Nanobody edits against a Populus TF-B3 domain-containing protein

Target, a TF-B3 domain-containing protein from Populus: MQIFSKELTDTDVRFRLSFPTHCLQHLDFAGNNLVDLHVKDSYGELRVIRCLKRDGDYDKPVLSKGWRKFVAYYGLRVGDKVVLHREDDHNLGSQFRIEAKRSIMLFGEEAWGDVTRAN

Starting nanobody, numbered sequentially along its chain: QVQLVESGGGLVQTGDSLRLSCAASGRTSDIFVMGWFRQAPGKERELVAAILWTDGKGYYADFAKGRFTISRDNAKNMLYLRMSSLKPEDTAVYYCAATSLSATEYDEEGFEYWGQGTQVTVSS

Modelled complex:
């Protein structure tokens, strides 16, 4: 199931992904303020990305540890889209899948293609 | 880095169907967009159809809609163009093209890699 889809802002690219607060319901923090997500990308690469709940009323939850490495690996930029999915088979330790998409124009139609790794 | 080889061109009659093939080799995992161009004598090279490599949705010029189908087989690194209801005005050299780059426009300058072309001639 799709947890969220988000077009990246400058802050998302440079520092940390602002995680949509209403999407926290899809994560199990087990009483803690952070959880390490075991995420598979479009190339089948397994990654660990941390979601951190912050205490301030104006501080959105974030993807922090592991996020900038993912951005760098794909060369993500402002306007790219990230989609996070939860997979049914959570017993294997890889219960999430992440995609990165980029908008292009083909014959006047907007198309979202999978971003290829930069490295 | 990416090599493209077209095949399947030839002489056909008006109304016939023809399938062009393009074999891709080299660093094919980094391909973002592939497409088919054509160039008739005395005309500029024009994009016929394009496909996003990973999702397989085809995009078409107006003259190709309803008659041509672009598709790919990622396991074999093949790109295809099935052309049906061919007309004499479809006579051209057809080129396979690919790019790893995203671009604002996908005209001839937006593609990095090119095949040598395959001739399609449609007689009345």
């Amino acid at each position: 199931m799709q947890i969220f889809s988000k077009e990246l802002t400058d802050t998302d690219v440079r520092f940390r992904l602002s995680f949509p607060t209403h999407c926290l319901q899809h994560l199990d923090f087990a009483g803690n303020n952070l959880v390490d997500l075991h995420v598979k990308d479009s190339y089948g690469e397994l990654r660990v990305i941390r979601c951190l709940k912050r205490d301030g009323d104006y501080d959105k939850p974030v993807l922090s540890k592991g996020w900038r490495k993912f951005v760098a690996y794909y060369g993500l930029r402002v306007g790219d889209k990230v989609v996070l999915h939860r997979e049914d088979d959570h017993n294997l330790g890889s219960q999430f899948r992440i995609e990165a998409k980029r908008s292009i124009m083909l014959f006047g139609e907007e198309a979202w293609g999978d971003v290829t790794r930069a490295n | 880095q990416v090599q493209l080889v077209e095949s399947g061109g030839g002489l056909v009659q008006t109304g016939d169907s023809l399938r062009l093939s393009c074999a891709a080799s080299g660093r094919t995992s980094d391909i973002f967009v592939m497409g088919w161009f054509r160039q008739a004598p005395g005309k500029e090279r024009e994009l016929v159809a394009a496909i996003l490599w990973t999702d397989g949705k085809g995009y078409y010029a107006d003259f190709a809609k309803g008659r041509f189908t672009i598709s790919r087989d990622n396991a074999k690194n093949m790109l295809y163009l099935r052309m049906s209801s061919l007309k004499p005005e479809d006579t051209a050299v057809y080129y396979c093209a690919a790019t790893s780059l995203s671009a604002t426009e996908y005209d001839e300058e937006g593609f990095e890699y090119w095949g040598q072309g395959t001739q399609v001639t449609v007689s009345s």

Every structure here is computed, and every binding outcome is inferred from those structures rather than measured.

Problem: The first mutant carries A50S and Y59F in CDR2. Binder Ala50 rests on target Leu106, while Tyr59 covers target Leu106, Phe107, Glu109 and Ala111. What happens?

Solution: Predicted affinity decreases, and no reliable binding pose emerges. Serine may be too polar beside leucine, or the tyrosine hydroxyl may matter.

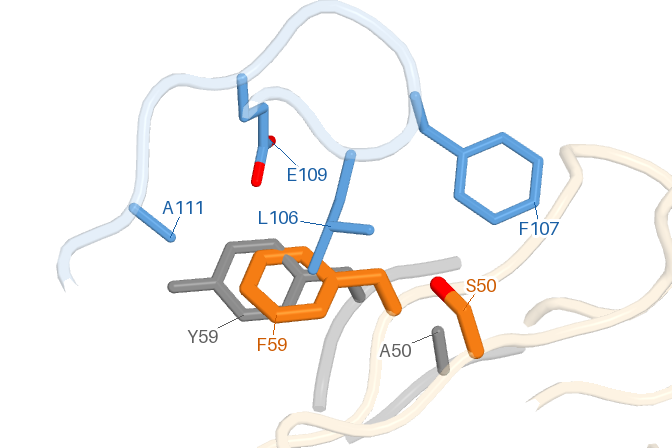
Y59F and A50S near target Leu106 and Phe107, with old side chains gray, new ones orange and target residues blue. In every panel, a dashed line is a polar contact in that particular model; the text counts only contacts that most of the models share.

Problem: Binder Ser29 makes a backbone hydrogen bond to target Tyr43, and binder Phe32 and Leu52 both meet target Ile104 and Gly113. How do S29I, F32L and L52F fare?

Solution: This mutant is expected to be a weaker binder. Its placement is uncertain, but exchanging aromatic and branched shapes could spoil the fit around target Ile104.

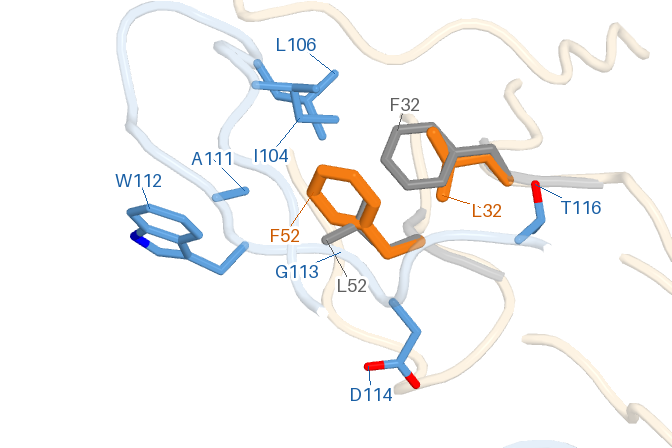
L52F and F32L, overlaid on the earlier pose, near target Ile104 and Gly113.

Problem: In CDR1, Phe32 lies against target Ile104, Gly113 and Asp114, while binder Tyr59 covers target Leu106 and Phe107. What follows from F32W with Y59F?

Solution: Predicted affinity decreases, with no trustworthy complex to inspect. Tryptophan's bulk and the missing hydroxyl are both possible causes.

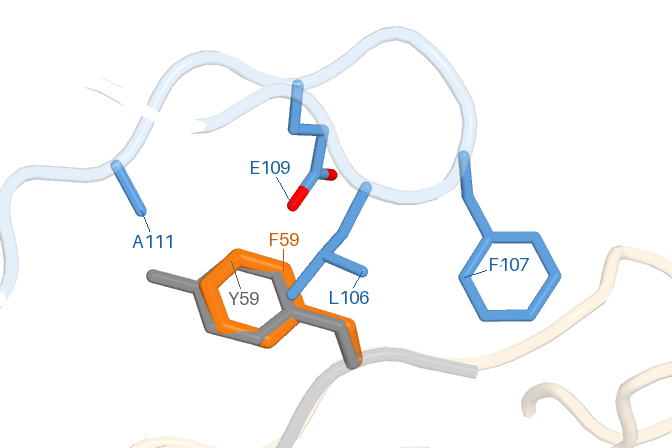
Y59F beside target Leu106, Phe107, Glu109 and Ala111.

Problem: Binder Val33 grazes target Ile104, and binder Leu52 sits against target Ile104, Ala111 and Gly113. What do V33T and L52F do?

Solution: A weaker binder is expected, and its pose is unresolved. Threonine adds polarity near a hydrophobic side chain, and phenylalanine may crowd the target's strands.

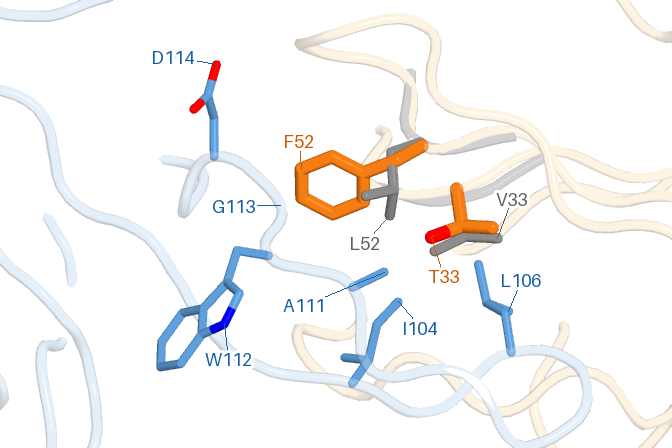
L52F and V33T, overlaid on the earlier pose, near target Ile104, Ala111 and Gly113.

Problem: V33Y, L52M and Y106L alter three binder residues around target Ile104. Val33 only brushes it, Leu52 rests on it, and CDR3's Tyr106 spans it and target Leu106. What is the effect?

Solution: Predicted affinity decreases. No dependable contacts emerge, though reshaping three neighbors at once may disrupt their shared packing.

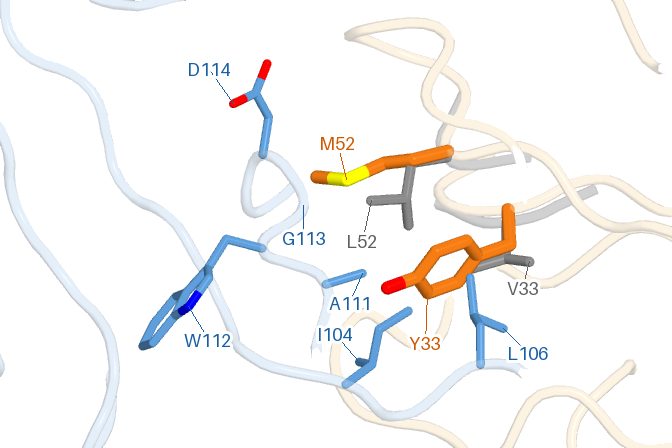
L52M and V33Y, overlaid on the earlier pose, near target Ile104 and Leu106.

Problem: Binder Ser29 hydrogen-bonds to target Tyr43, Asp30 skims target Tyr43, Thr116 and Arg117, and Tyr59 covers target Leu106 and Phe107. How does a mutant with S29H, D30E and Y59R compare?

Solution: It is expected to be a weaker binder and cannot be placed reliably. Charged arginine may be a poor substitute for a ring on this hydrophobic patch.

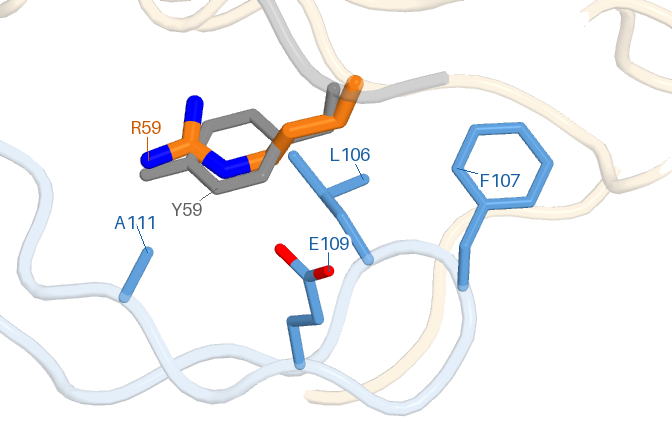
Y59R beside target Leu106, Phe107 and Glu109.

Problem: Binder Thr54 hydrogen-bonds to target Asp114, Ser102 does so to target Arg77, and Tyr106 contacts target Ile104 and Leu106. What comes of T54I, S102D and Y106F?

Solution: Predicted affinity decreases, and the starting sequence remains the best design so far. The pose is uncertain, but isoleucine's side chain cannot hydrogen-bond to target Asp114, which may contribute.

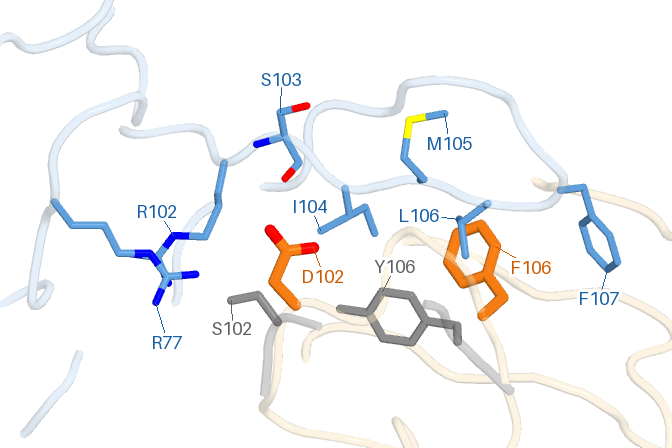
S102D and Y106F, overlaid on the earlier pose, near target Arg77, Ile104 and Leu106.

Problem: Binder Thr54 and Ser102 bond to target Asp114 and Arg77 respectively, while binder Asp55 just reaches target Trp112. What about T54S, D55N and S102R?

Solution: The expectation is a weaker binder, with no settled pose. Repulsion between the new arginine and target Arg77 is one plausible cause.

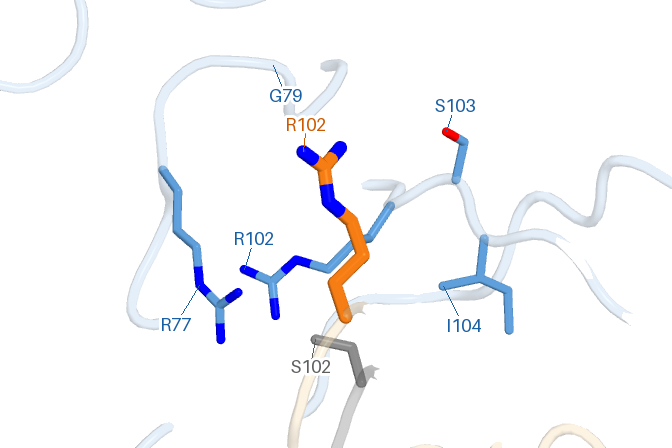
S102R near target Arg77 and Arg102.

Problem: T54N changes the binder's hydrogen-bond partner for target Asp114, and Y106F removes the hydroxyl from the ring against target Ile104 and Leu106. What results?

Solution: Predicted affinity increases, and both edits are carried forward. Binder Asn54 and Phe106 keep the old contacts, and binder Leu101 now leans on target Val115 and Thr116. A less polar ring may help CDR3 settle, although neither edit is isolated. The earlier loss involving Y106F may therefore reflect its companion edits.

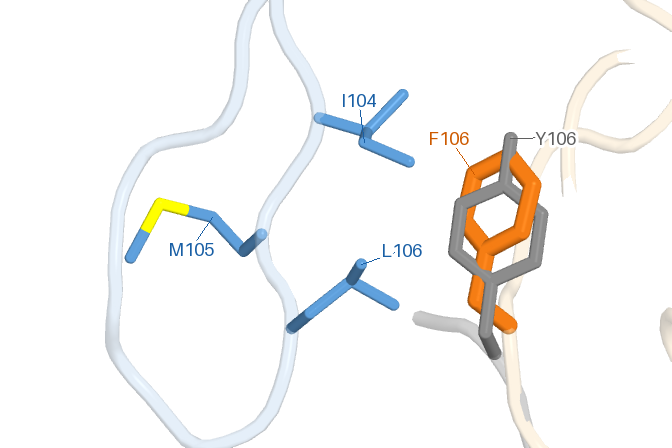
Y106F beside target Ile104, Met105 and Leu106.

Problem: In the new design's CDR2, Asn54 bonds to target Asp114, Asp55 brushes target Trp112, and Gly58 has no lasting target contact. What do N54T, D55S and G58A bring?

Solution: This mutant is expected to be a much stronger binder and becomes the best design so far. Thr54 keeps the bond, while Ser55 and Ala58 make no consistent contact. Binder Phe32 trades target Asp114 for Arg102, Val33 settles on target Ile104, and Leu101 gains a backbone hydrogen bond to target Arg77. Binder Leu52 eases off target Ala111 and Gly113. Contacts at the edited positions do not explain the gain, which may come from a changed loop shape.

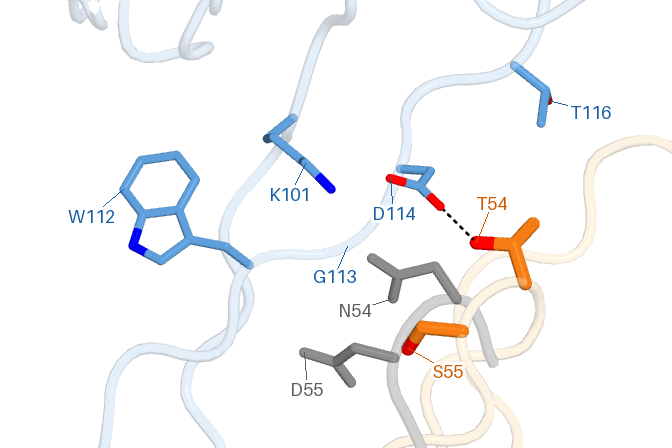
N54T and D55S near target Trp112 and Asp114.

Problem: Binder Thr54 bonds to target Asp114. Binder Leu101 nestles against target Arg102, Val115 and Thr116, with backbone hydrogen bonds to Arg77 and Arg102. How do T54R and L101F fare?

Solution: Predicted affinity decreases sharply. Binder Arg54 still touches target Asp114 but bonds instead to the backbone of target Ser42. Binder Phe101 retains only target Val115 and Thr116, and binder Asp30 loses its bond to target Asn119. The larger side chains probably displace hydrogen bonds, outweighing contacts regained by binder Ser29, Phe32 and Leu52.

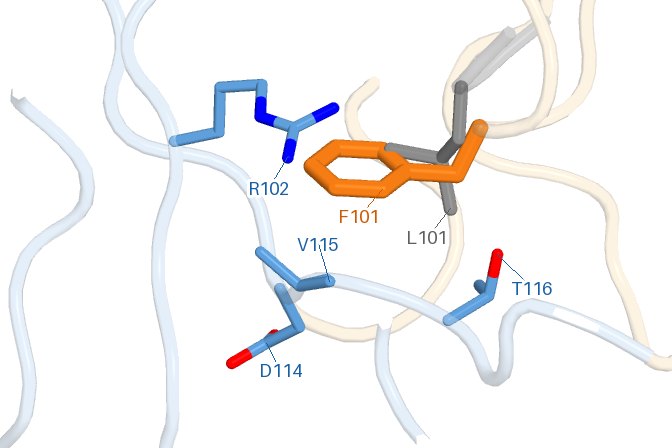
L101F beside target Arg102, Val115 and Thr116.

Problem: Binder Arg27 grazes target Asn119, and Tyr59 lies across target Leu106, Phe107 and Ala111. What happens with R27F and Y59R?

Solution: A far weaker binder is expected, and it adopts a different pose. Phe27 has no stable contact, and Arg59 keeps only target Phe107. This suggests that the tyrosine helps orient the nanobody.

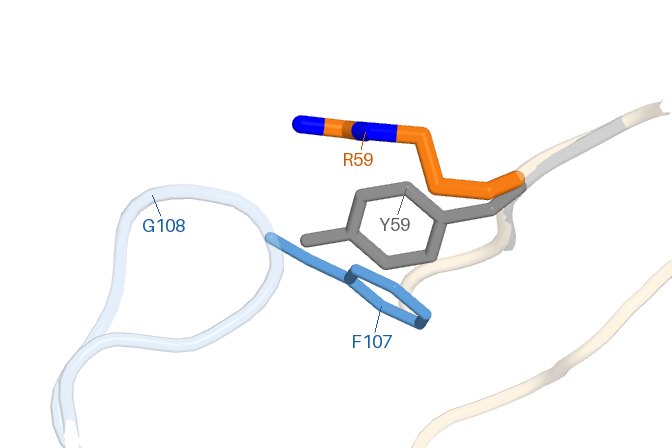
Y59R near target Phe107 and Gly108, with the old binder overlaid on the new pose.

Problem: Binder Leu52 lightly touches target Ile104 and Ala111 through Gly113, Leu101 fits against target Arg102, Val115 and Thr116, and Ser102 skims target Arg77. What follows from L52N, L101D and S102Y?

Solution: Predicted affinity decreases greatly, leaving no credible pose. Replacing both leucines with polar residues may sacrifice packing, even with target arginines near the new aspartate.

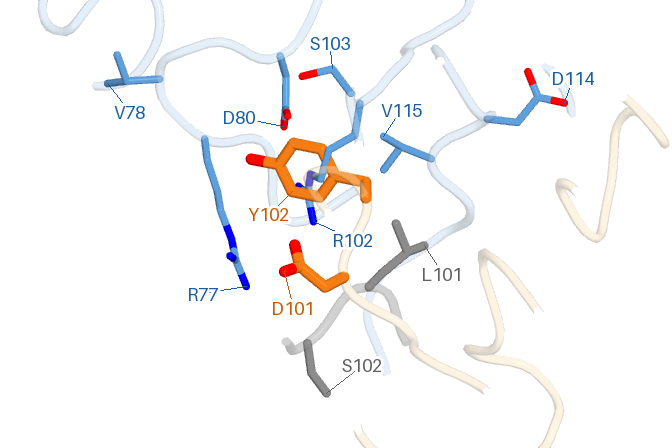
L101D and S102Y, overlaid on the earlier pose, near target Arg77, Arg102 and Val115.

Problem: Binder Ser29 brushes target Thr116 and Asn119. Binder Phe32 and Phe106 both press on target Arg102 and Ile104, and Phe106 also pairs backbones with target Met105. What do S29T, F32V and F106Y do?

Solution: They are expected to give a much weaker binder, whose placement is unclear. Valine may leave a gap, and the restored hydroxyl may fit poorly.

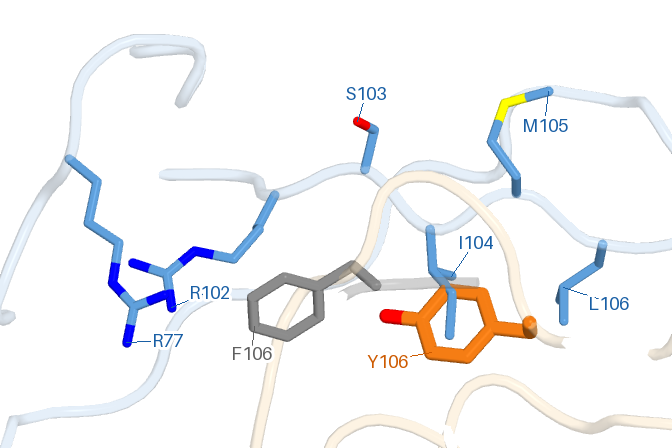
F106Y, overlaid on the earlier pose, near target Arg102, Ile104 and Met105.

Problem: In CDR3, Ser102 makes glancing contact with target Arg77, and Glu108 hydrogen-bonds to the backbone of target Phe107. How do S102Y and E108M compare?

Solution: Predicted affinity decreases steeply, without a dependable pose. Methionine cannot reproduce glutamate's hydrogen bond, a likely cost, and tyrosine may add crowding.

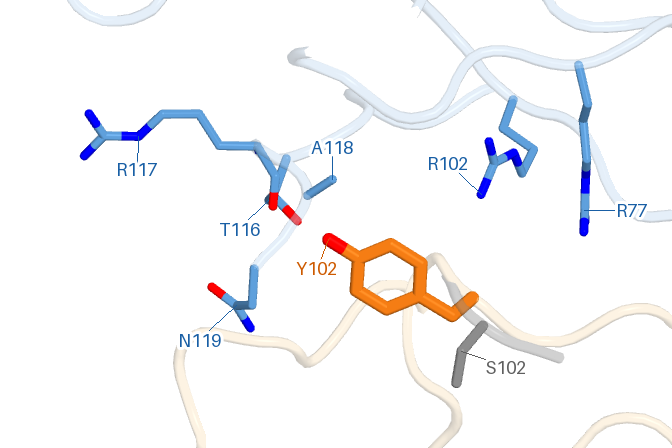
S102Y near target Arg77, Arg102 and Thr116.

Problem: Binder Val33 rests on target Ile104, Thr54 bonds to target Asp114, and Glu108 bonds to target Phe107's backbone. What is the effect of V33F, T54H and E108M?

Solution: The mutant is expected to be a far weaker binder. Phe33 reaches target Ile104 and Leu106, His54 shifts to target Thr116, and Met108 makes only faint contact. Both hydrogen bonds vanish, as does binder Asp30's bond to target Asn119. Extra packing apparently cannot replace them.

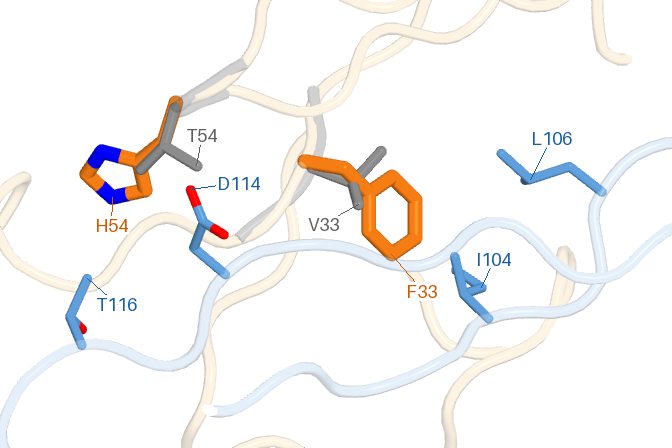
T54H and V33F near target Ile104, Leu106, Asp114 and Thr116.

Problem: Binder Ser55 has no persistent target contact, whereas Phe106 engages target Arg77, Arg102, Ile104 and Met105. What results from S55D and F106Y?

Solution: Predicted affinity decreases greatly, and no reliable pose remains. This mutant differs from the start only by G58A, so that edit alone seems unable to sustain the gain. Binder Ser55, Phe106 or both probably matter.

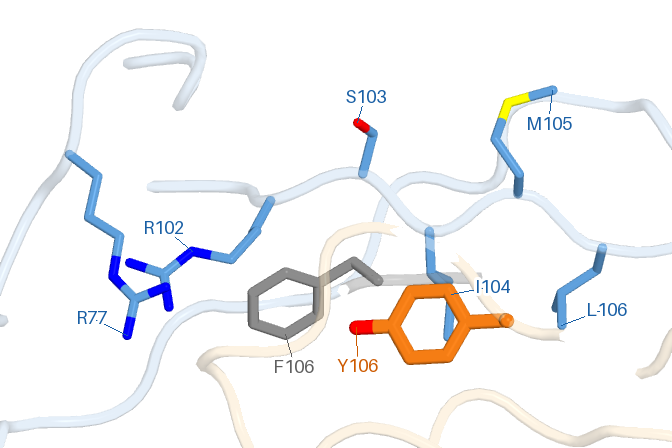
F106Y, overlaid on the earlier pose, near target Arg77, Arg102 and Ile104.

The best design overall carries D55S, G58A and Y106F and is expected to be a much stronger binder than the start, with a moderately confident modelled interface. Its sequence is: QVQLVESGGGLVQTGDSLRLSCAASGRTSDIFVMGWFRQAPGKERELVAAILWTSGKAYYADFAKGRFTISRDNAKNMLYLRMSSLKPEDTAVYYCAATSLSATEFDEEGFEYWGQGTQVTVSS

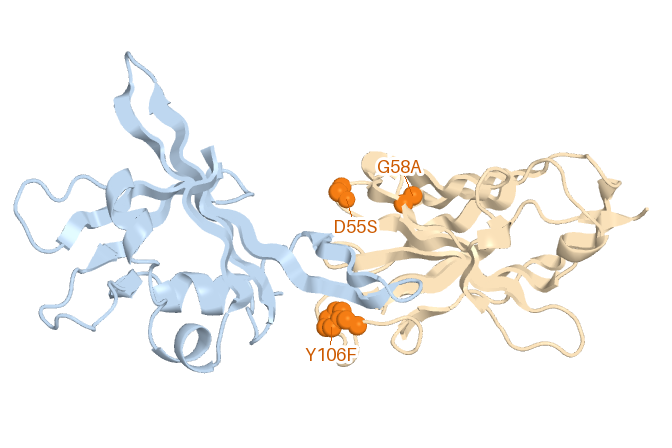
The final complex, with the target pale blue, the binder pale orange and side chains that differ from the start as orange spheres.

The predictions favor a binder that covers the target's hydrophobic strand and adjoining loop with closely fitted nonpolar and aromatic side chains. Binder Phe32, Val33 and Phe106 surround target Ile104. Binder Ala50, Tyr59 and Phe111 meet target Leu106, while Tyr59 and framework Leu47 and Ala61 meet target Phe107. Binder Leu101 extends the packing to target Val115 and Thr116.

They also favor hydrogen bonds around this core: a compact polar residue such as Thr54 for target Asp114, Asp30 for target Asn119, and Glu108 for the backbone of target Phe107. CDR3 adds backbone hydrogen bonds with target Arg77, Arg102 and Met105. Binder Ser55 and Ala58 may help indirectly.

The predictions disfavor mutants that replace binder Tyr59 or Leu52, resize Phe32, put bulky residues at 54 or 102, make position 101 aromatic or charged, or give up Glu108's hydrogen bond. Because these edits come in combinations, each individual caution is an inference.